# Side chains at the interface of a dephospho-CoA kinase minibinder

The target was dephospho-CoA kinase from Actinomycetota, the enzyme that completes coenzyme A synthesis. The site spread across helices, loops and strands, mixing hydrophobic patches with charged side chains.

Target sequence: MPTVIALTGGIAAGKSTVARVFARQGARIVDADKVAREVVEPGRPALAEIREAFGDEVIRPDGSLDRKALAERVFGDPEALARLNAITHPRIRDRVAERIAAAPDESIVVYDVPLLVEADLPQPFDAVVTVSAPAEERVSRLVSERGYTAVEAAQRVAAQASDADREAIADYVVDASGDLAGTERHALQVWHQIAAAFL

Starting binder, 82 residues with four helices: SEQEEADDEFVRQFQQLSQITREPVDDEEEYEDGLGRFEEAYRAYRERYGEGLSEEEAFERFMRAMRRFYEEEMRRRERRRR

All structures and outcomes here were predicted by computation, and none was checked by experiment. Each variant was made from the running best and compared with it.

## Helix 4 and the contacts of helices 1 to 3

F69G removed a helix 4 ring that rested on target L116. With this mutation, the binder was predicted to grip the target less well. No reliable bound arrangement emerged, but glycine probably cost both hydrophobic contact and helix stability.

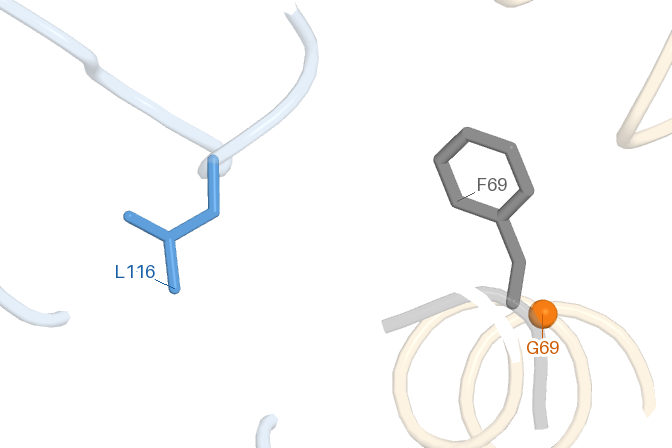
F69G beside target L116, with the old side chain in gray, the new one in orange and target residues in blue. Here and below, any dashes link polar atoms that lie close in one sampled model; a bond that most other predictions lack is treated as absent in the text.

Q19S+L35D changed a helix 1 glutamine touching target A36 and V117, and a helix 3 leucine lying against target I11, R146 and Y148. The predicted change in binding was a decrease. The variant could not be placed with confidence. Either mutation may have removed useful packing.

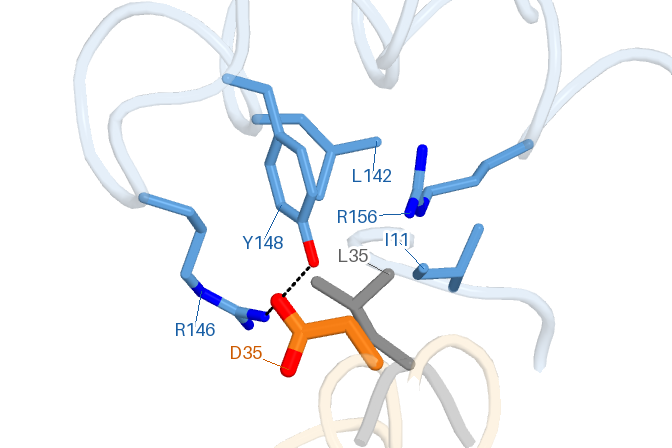
L35D among target I11, L142, R146, Y148 and R156.

M63A shortened a helix 4 methionine that leaned on target A159. Relative to the running best, it strengthened the modelled association and was carried forward. The alanine only grazed A159, while binder Q13 gained contact with target F75 and binder R77 with target I169, and some packing elsewhere was lost. Less bulk may have let the binder settle more favorably.

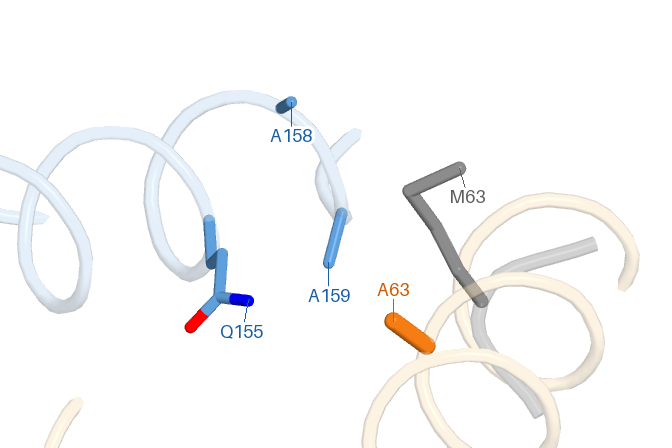
M63A near target Q155, A158 and A159.

Q16S+D33L altered binder Q16, which touched target L81, and binder D33 in helix 2. That aspartate contacted target I11, hydrogen-bonded to the backbone of target A12 and formed a salt bridge with target R146. Predicted binding suffered. The serine only brushed target L81 and N85, and the leucine found no lasting partner. Losing the aspartate's polar bonds was a plausible cause, though the pair left the blame unresolved.

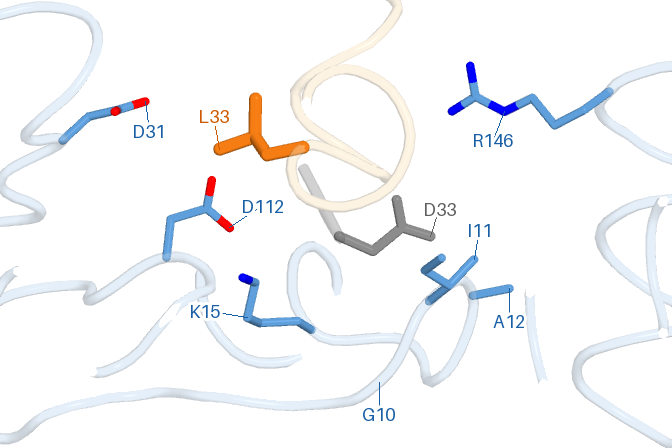
Binder D33L near target I11, A12, K15 and R146.

## The loop after helix 1

E23Y replaced a loop glutamate that, in the running best, scarcely reached target K68. With tyrosine there, the binder was expected to hold the target less firmly. The ring lay against K68, and binder Y31 and F38 gained packing, but binder Y70 lost a hydrogen bond to target Q160. These contacts did not clearly explain the result.

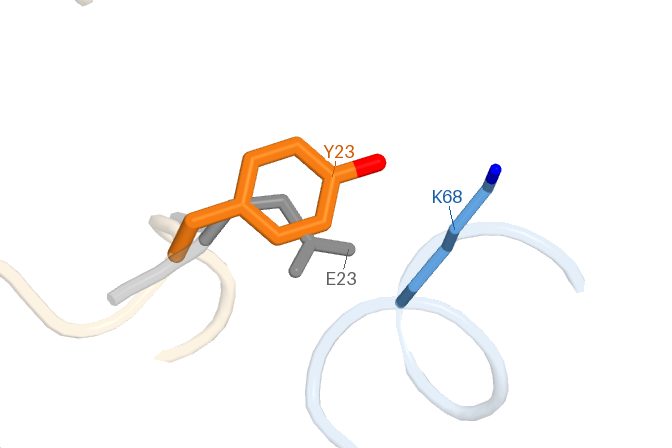
E23Y beside target K68.

## The faces of helices 3 and 4

R77L replaced a helix 4 arginine that touched target I169 and formed a salt bridge with target E118. The computed effect was an increase in binding, and R77L joined M63A in the running best. The leucine nestled among target T8, L116, F125, V128 and I169. Filling this largely nonpolar pocket apparently outweighed the lost charge pair.

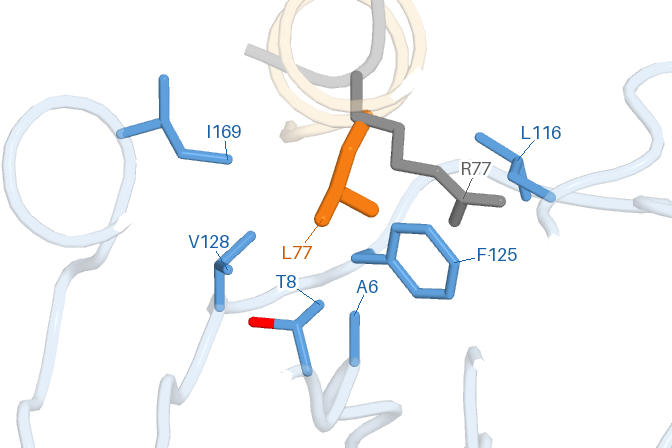
R77L among target T8, L116, F125, V128 and I169, with the old binder overlaid on the new pose.

E39R reversed the charge of a helix 3 glutamate that packed against and hydrogen-bonded to target Y148 and paired with target R156. This weakened the predicted association relative to the running best. The arginine kept a hydrogen bond to Y148, but the salt bridge was gone. An acid probably suited the neighborhood of R156 better than another positive charge.

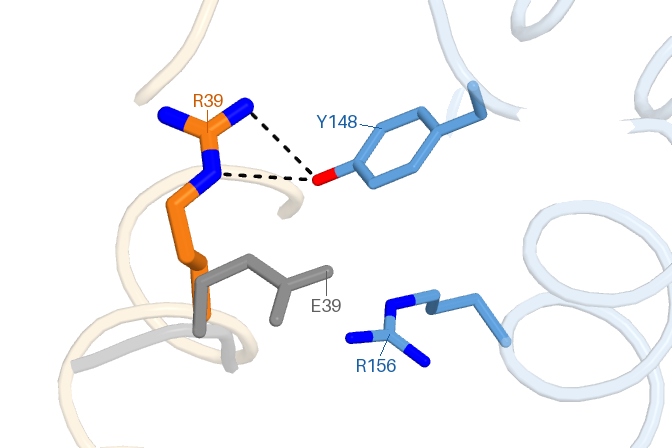
E39R beside target Y148 and R156.

E73L+E78F replaced two helix 4 glutamates: E73 touched target L116 and hydrogen-bonded to its backbone, while E78 rested on target I169. Binding was predicted to suffer. Each new side chain kept its packing partner, but the hydrogen bond disappeared and binder L77 lost contact with target V128. The added hydrophobic surface seemingly found no new pocket to repay those losses.

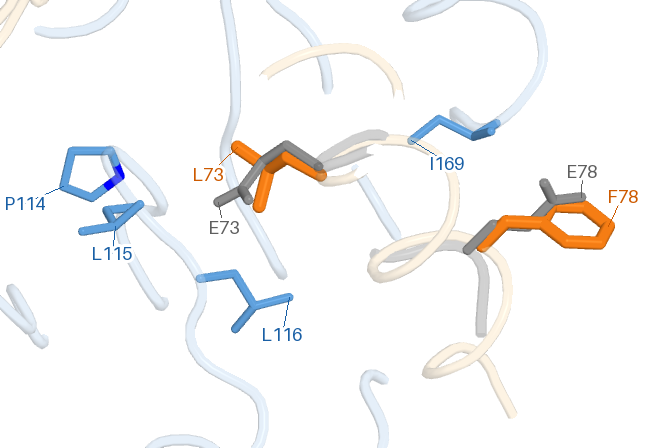
E73L+E78F near target P114, L115, L116 and I169.

L35D, now alone, put an acid in place of the leucine lying against target I11, R146 and Y148. The binder's modelled grip loosened. The aspartate still touched I11 and made a salt bridge with R146, but it left Y148, and binder E32 lost a backbone hydrogen bond to target K15. The new charge pair probably could not pay for lost packing and for stripping water from a carboxylate.

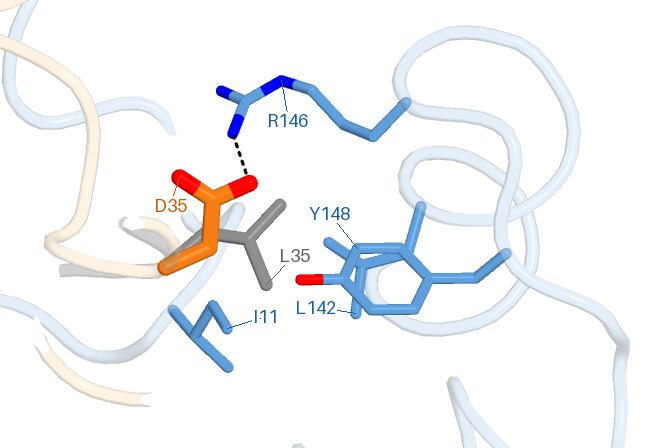
L35D among target I11, L142, R146 and Y148.

M74L+R80L changed two helix 4 residues. M74 touched target R166 and I169, while R80 lay against target L121 and F125 and hydrogen-bonded to the target backbone at L121, Q123 and F125. The predicted change in binding was an increase, and both mutations entered the running best. Binder L74 added contact with target D165. Binder L80 packed against target E118, L121 and F125 and kept the backbone-to-backbone bond with F125. Leucine may have fitted these surfaces while supporting the helix, but neither mutation could be credited alone.

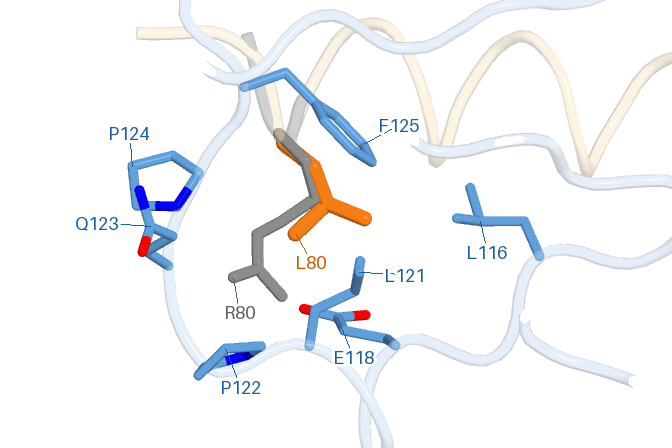
R80L beside target E118, L121, Q123 and F125.

R48A+L80R trimmed a helix 3 arginine resting on target F75 and replaced the leucine touching target E118, L121 and F125. Relative to the running best, the pair greatly weakened the computed association. No trustworthy bound structure was obtained, so contacts could not show which mutation was responsible.

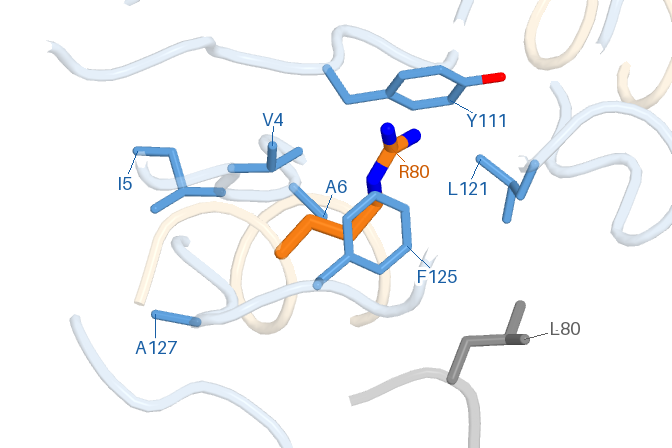
L80R near target Y111, L121 and F125, with the variant overlaid on the earlier design's pose.

## The end of helix 1

T21P replaced a helix 1 threonine seated against target R67, L70 and A71. With proline there, the binder was predicted to grip far worse. The proline lay against target A36 and V40 instead, with a backbone hydrogen bond to target R67. Binder Q19 and I20 both left A36, and binder F14 left target F75. Proline lacks the amide hydrogen that helices use, so it probably distorted this segment.

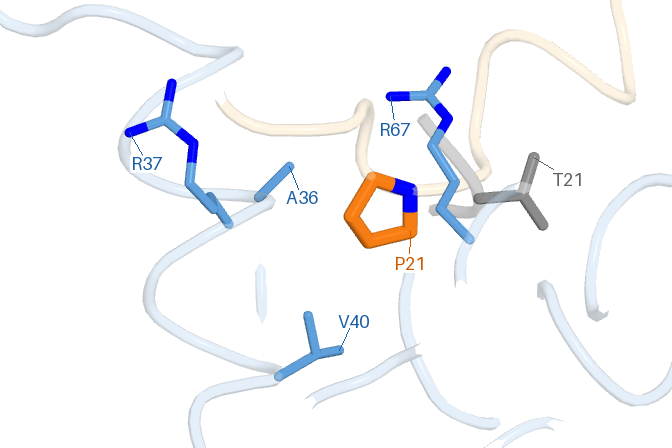
T21P near target A36, R37, V40 and R67, with the old binder overlaid on the new pose.

I20V+L77K shortened a helix 1 isoleucine touching target A36, V40 and T88, and replaced the helix 4 leucine among target T8, F125, V128 and I169. The result was a large decrease in predicted binding. The valine kept T88 and a backbone hydrogen bond to target R67 but lost A36 and V40. The lysine touched only target L116, and binder L80 came away from F125. A shorter reach at one site and a charge at the other may both have contributed.

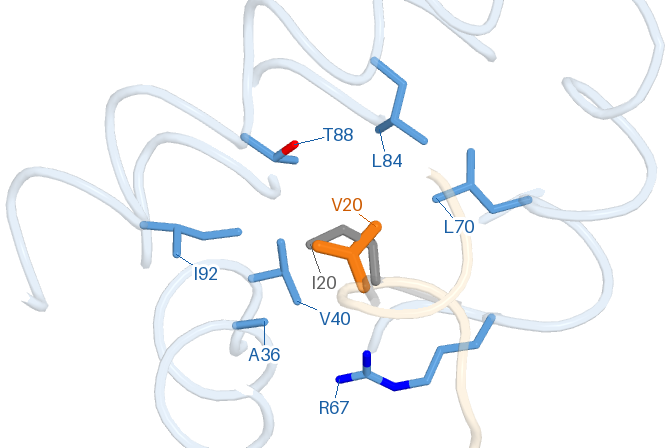
I20V among target A36, V40, R67 and T88.

## Helix 2 and other contacts on helices 3 and 4

Y31N+L80R removed a helix 2 tyrosine that lay against target D31, D33, K34 and R37, hydrogen-bonding to R37 and the K34 backbone. It also replaced the leucine beside target E118, L121 and F125. Predicted binding was essentially unaffected, and the running best stood. The asparagine made no persistent contact, while the arginine kept the packing and backbone bond with F125. Unless the effects cancelled, neither the tyrosine nor the leucine appeared essential.

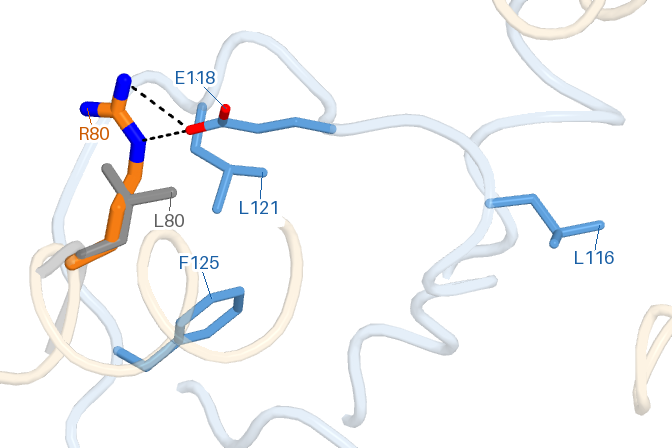
L80R beside target L116, E118, L121 and F125.

Y31D+E73L replaced the same tyrosine, along with the glutamate bonded to the backbone of target L116. With this pair, the binder was expected to grip about as well as before, and neither mutation was kept. The aspartate had no stable target partner, and the leucine touched L116 without the hydrogen bond. Again, the tyrosine seemed to matter less than its contacts implied. The result also hinted that E78F had contributed to the earlier decline, although the backgrounds differed.

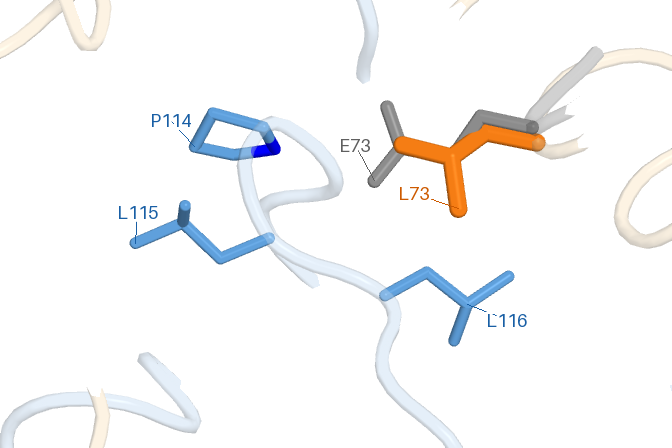
E73L near target P114, L115 and L116.

R48A, by itself, cut back the helix 3 arginine lying on target F75. It greatly weakened the modelled association relative to the running best. The alanine held no lasting contact, and the binder sat differently on the target. Arginine can lay its long chain and flat, charged tip against an aromatic ring, which may have helped orient the binder. This mutation alone could account for the predicted drop with R48A+L80R.

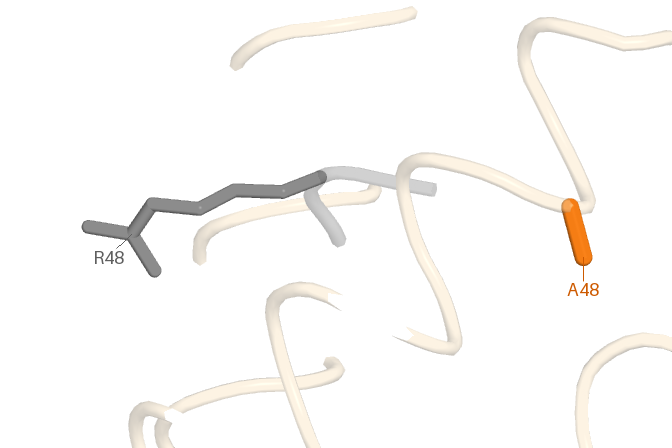
R48A with the old binder overlaid on the new pose and no target residue near enough to draw.

## The interface as a whole

The best design overall carried M63A+M74L+R77L+R80L. It was predicted to bind far better than the start, and its interface was modelled with confidence.

Final sequence: SEQEEADDEFVRQFQQLSQITREPVDDEEEYEDGLGRFEEAYRAYRERYGEGLSEEEAFERFARAMRRFYEEELRRLERLRR

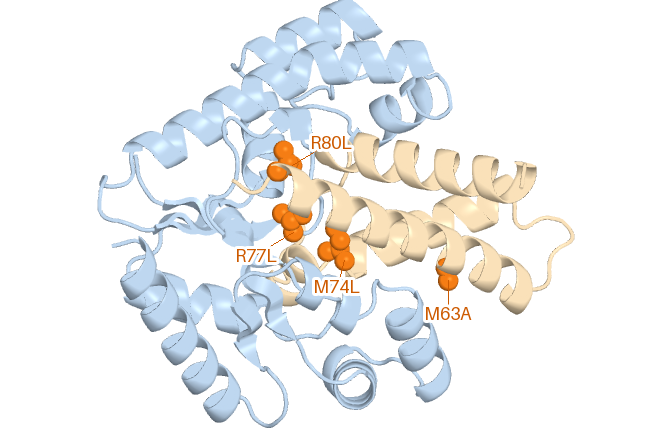
The final complex, with the target in pale blue, the binder in pale orange and side chains that differ from the start as orange spheres.

On binder helix 4, the predictions favored leucine at 77 for the pocket around target F125 and V128, a small residue at 63, and phenylalanine over glycine at 69. Leucines at 74 and 80 were favored as a pair, though 80 appeared to tolerate arginine. On helix 3, they favored arginine at 48 against target F75, a hydrophobic residue at 35 against target I11 and Y148, and an acid at 39 facing target R156. Threonine at 21 and glutamate at 23 also outranked their replacements. Support for binder I20 and D33 came only from paired mutations, and binder Y31 seemed replaceable.

The predictions argued most strongly against proline at 21, alanine at 48, and valine at 20 combined with lysine at 77. More broadly, they favored nonpolar side chains where the target offered a nonpolar surface to bury, and disfavored putting a charge into those patches or reversing the one that faced target R156.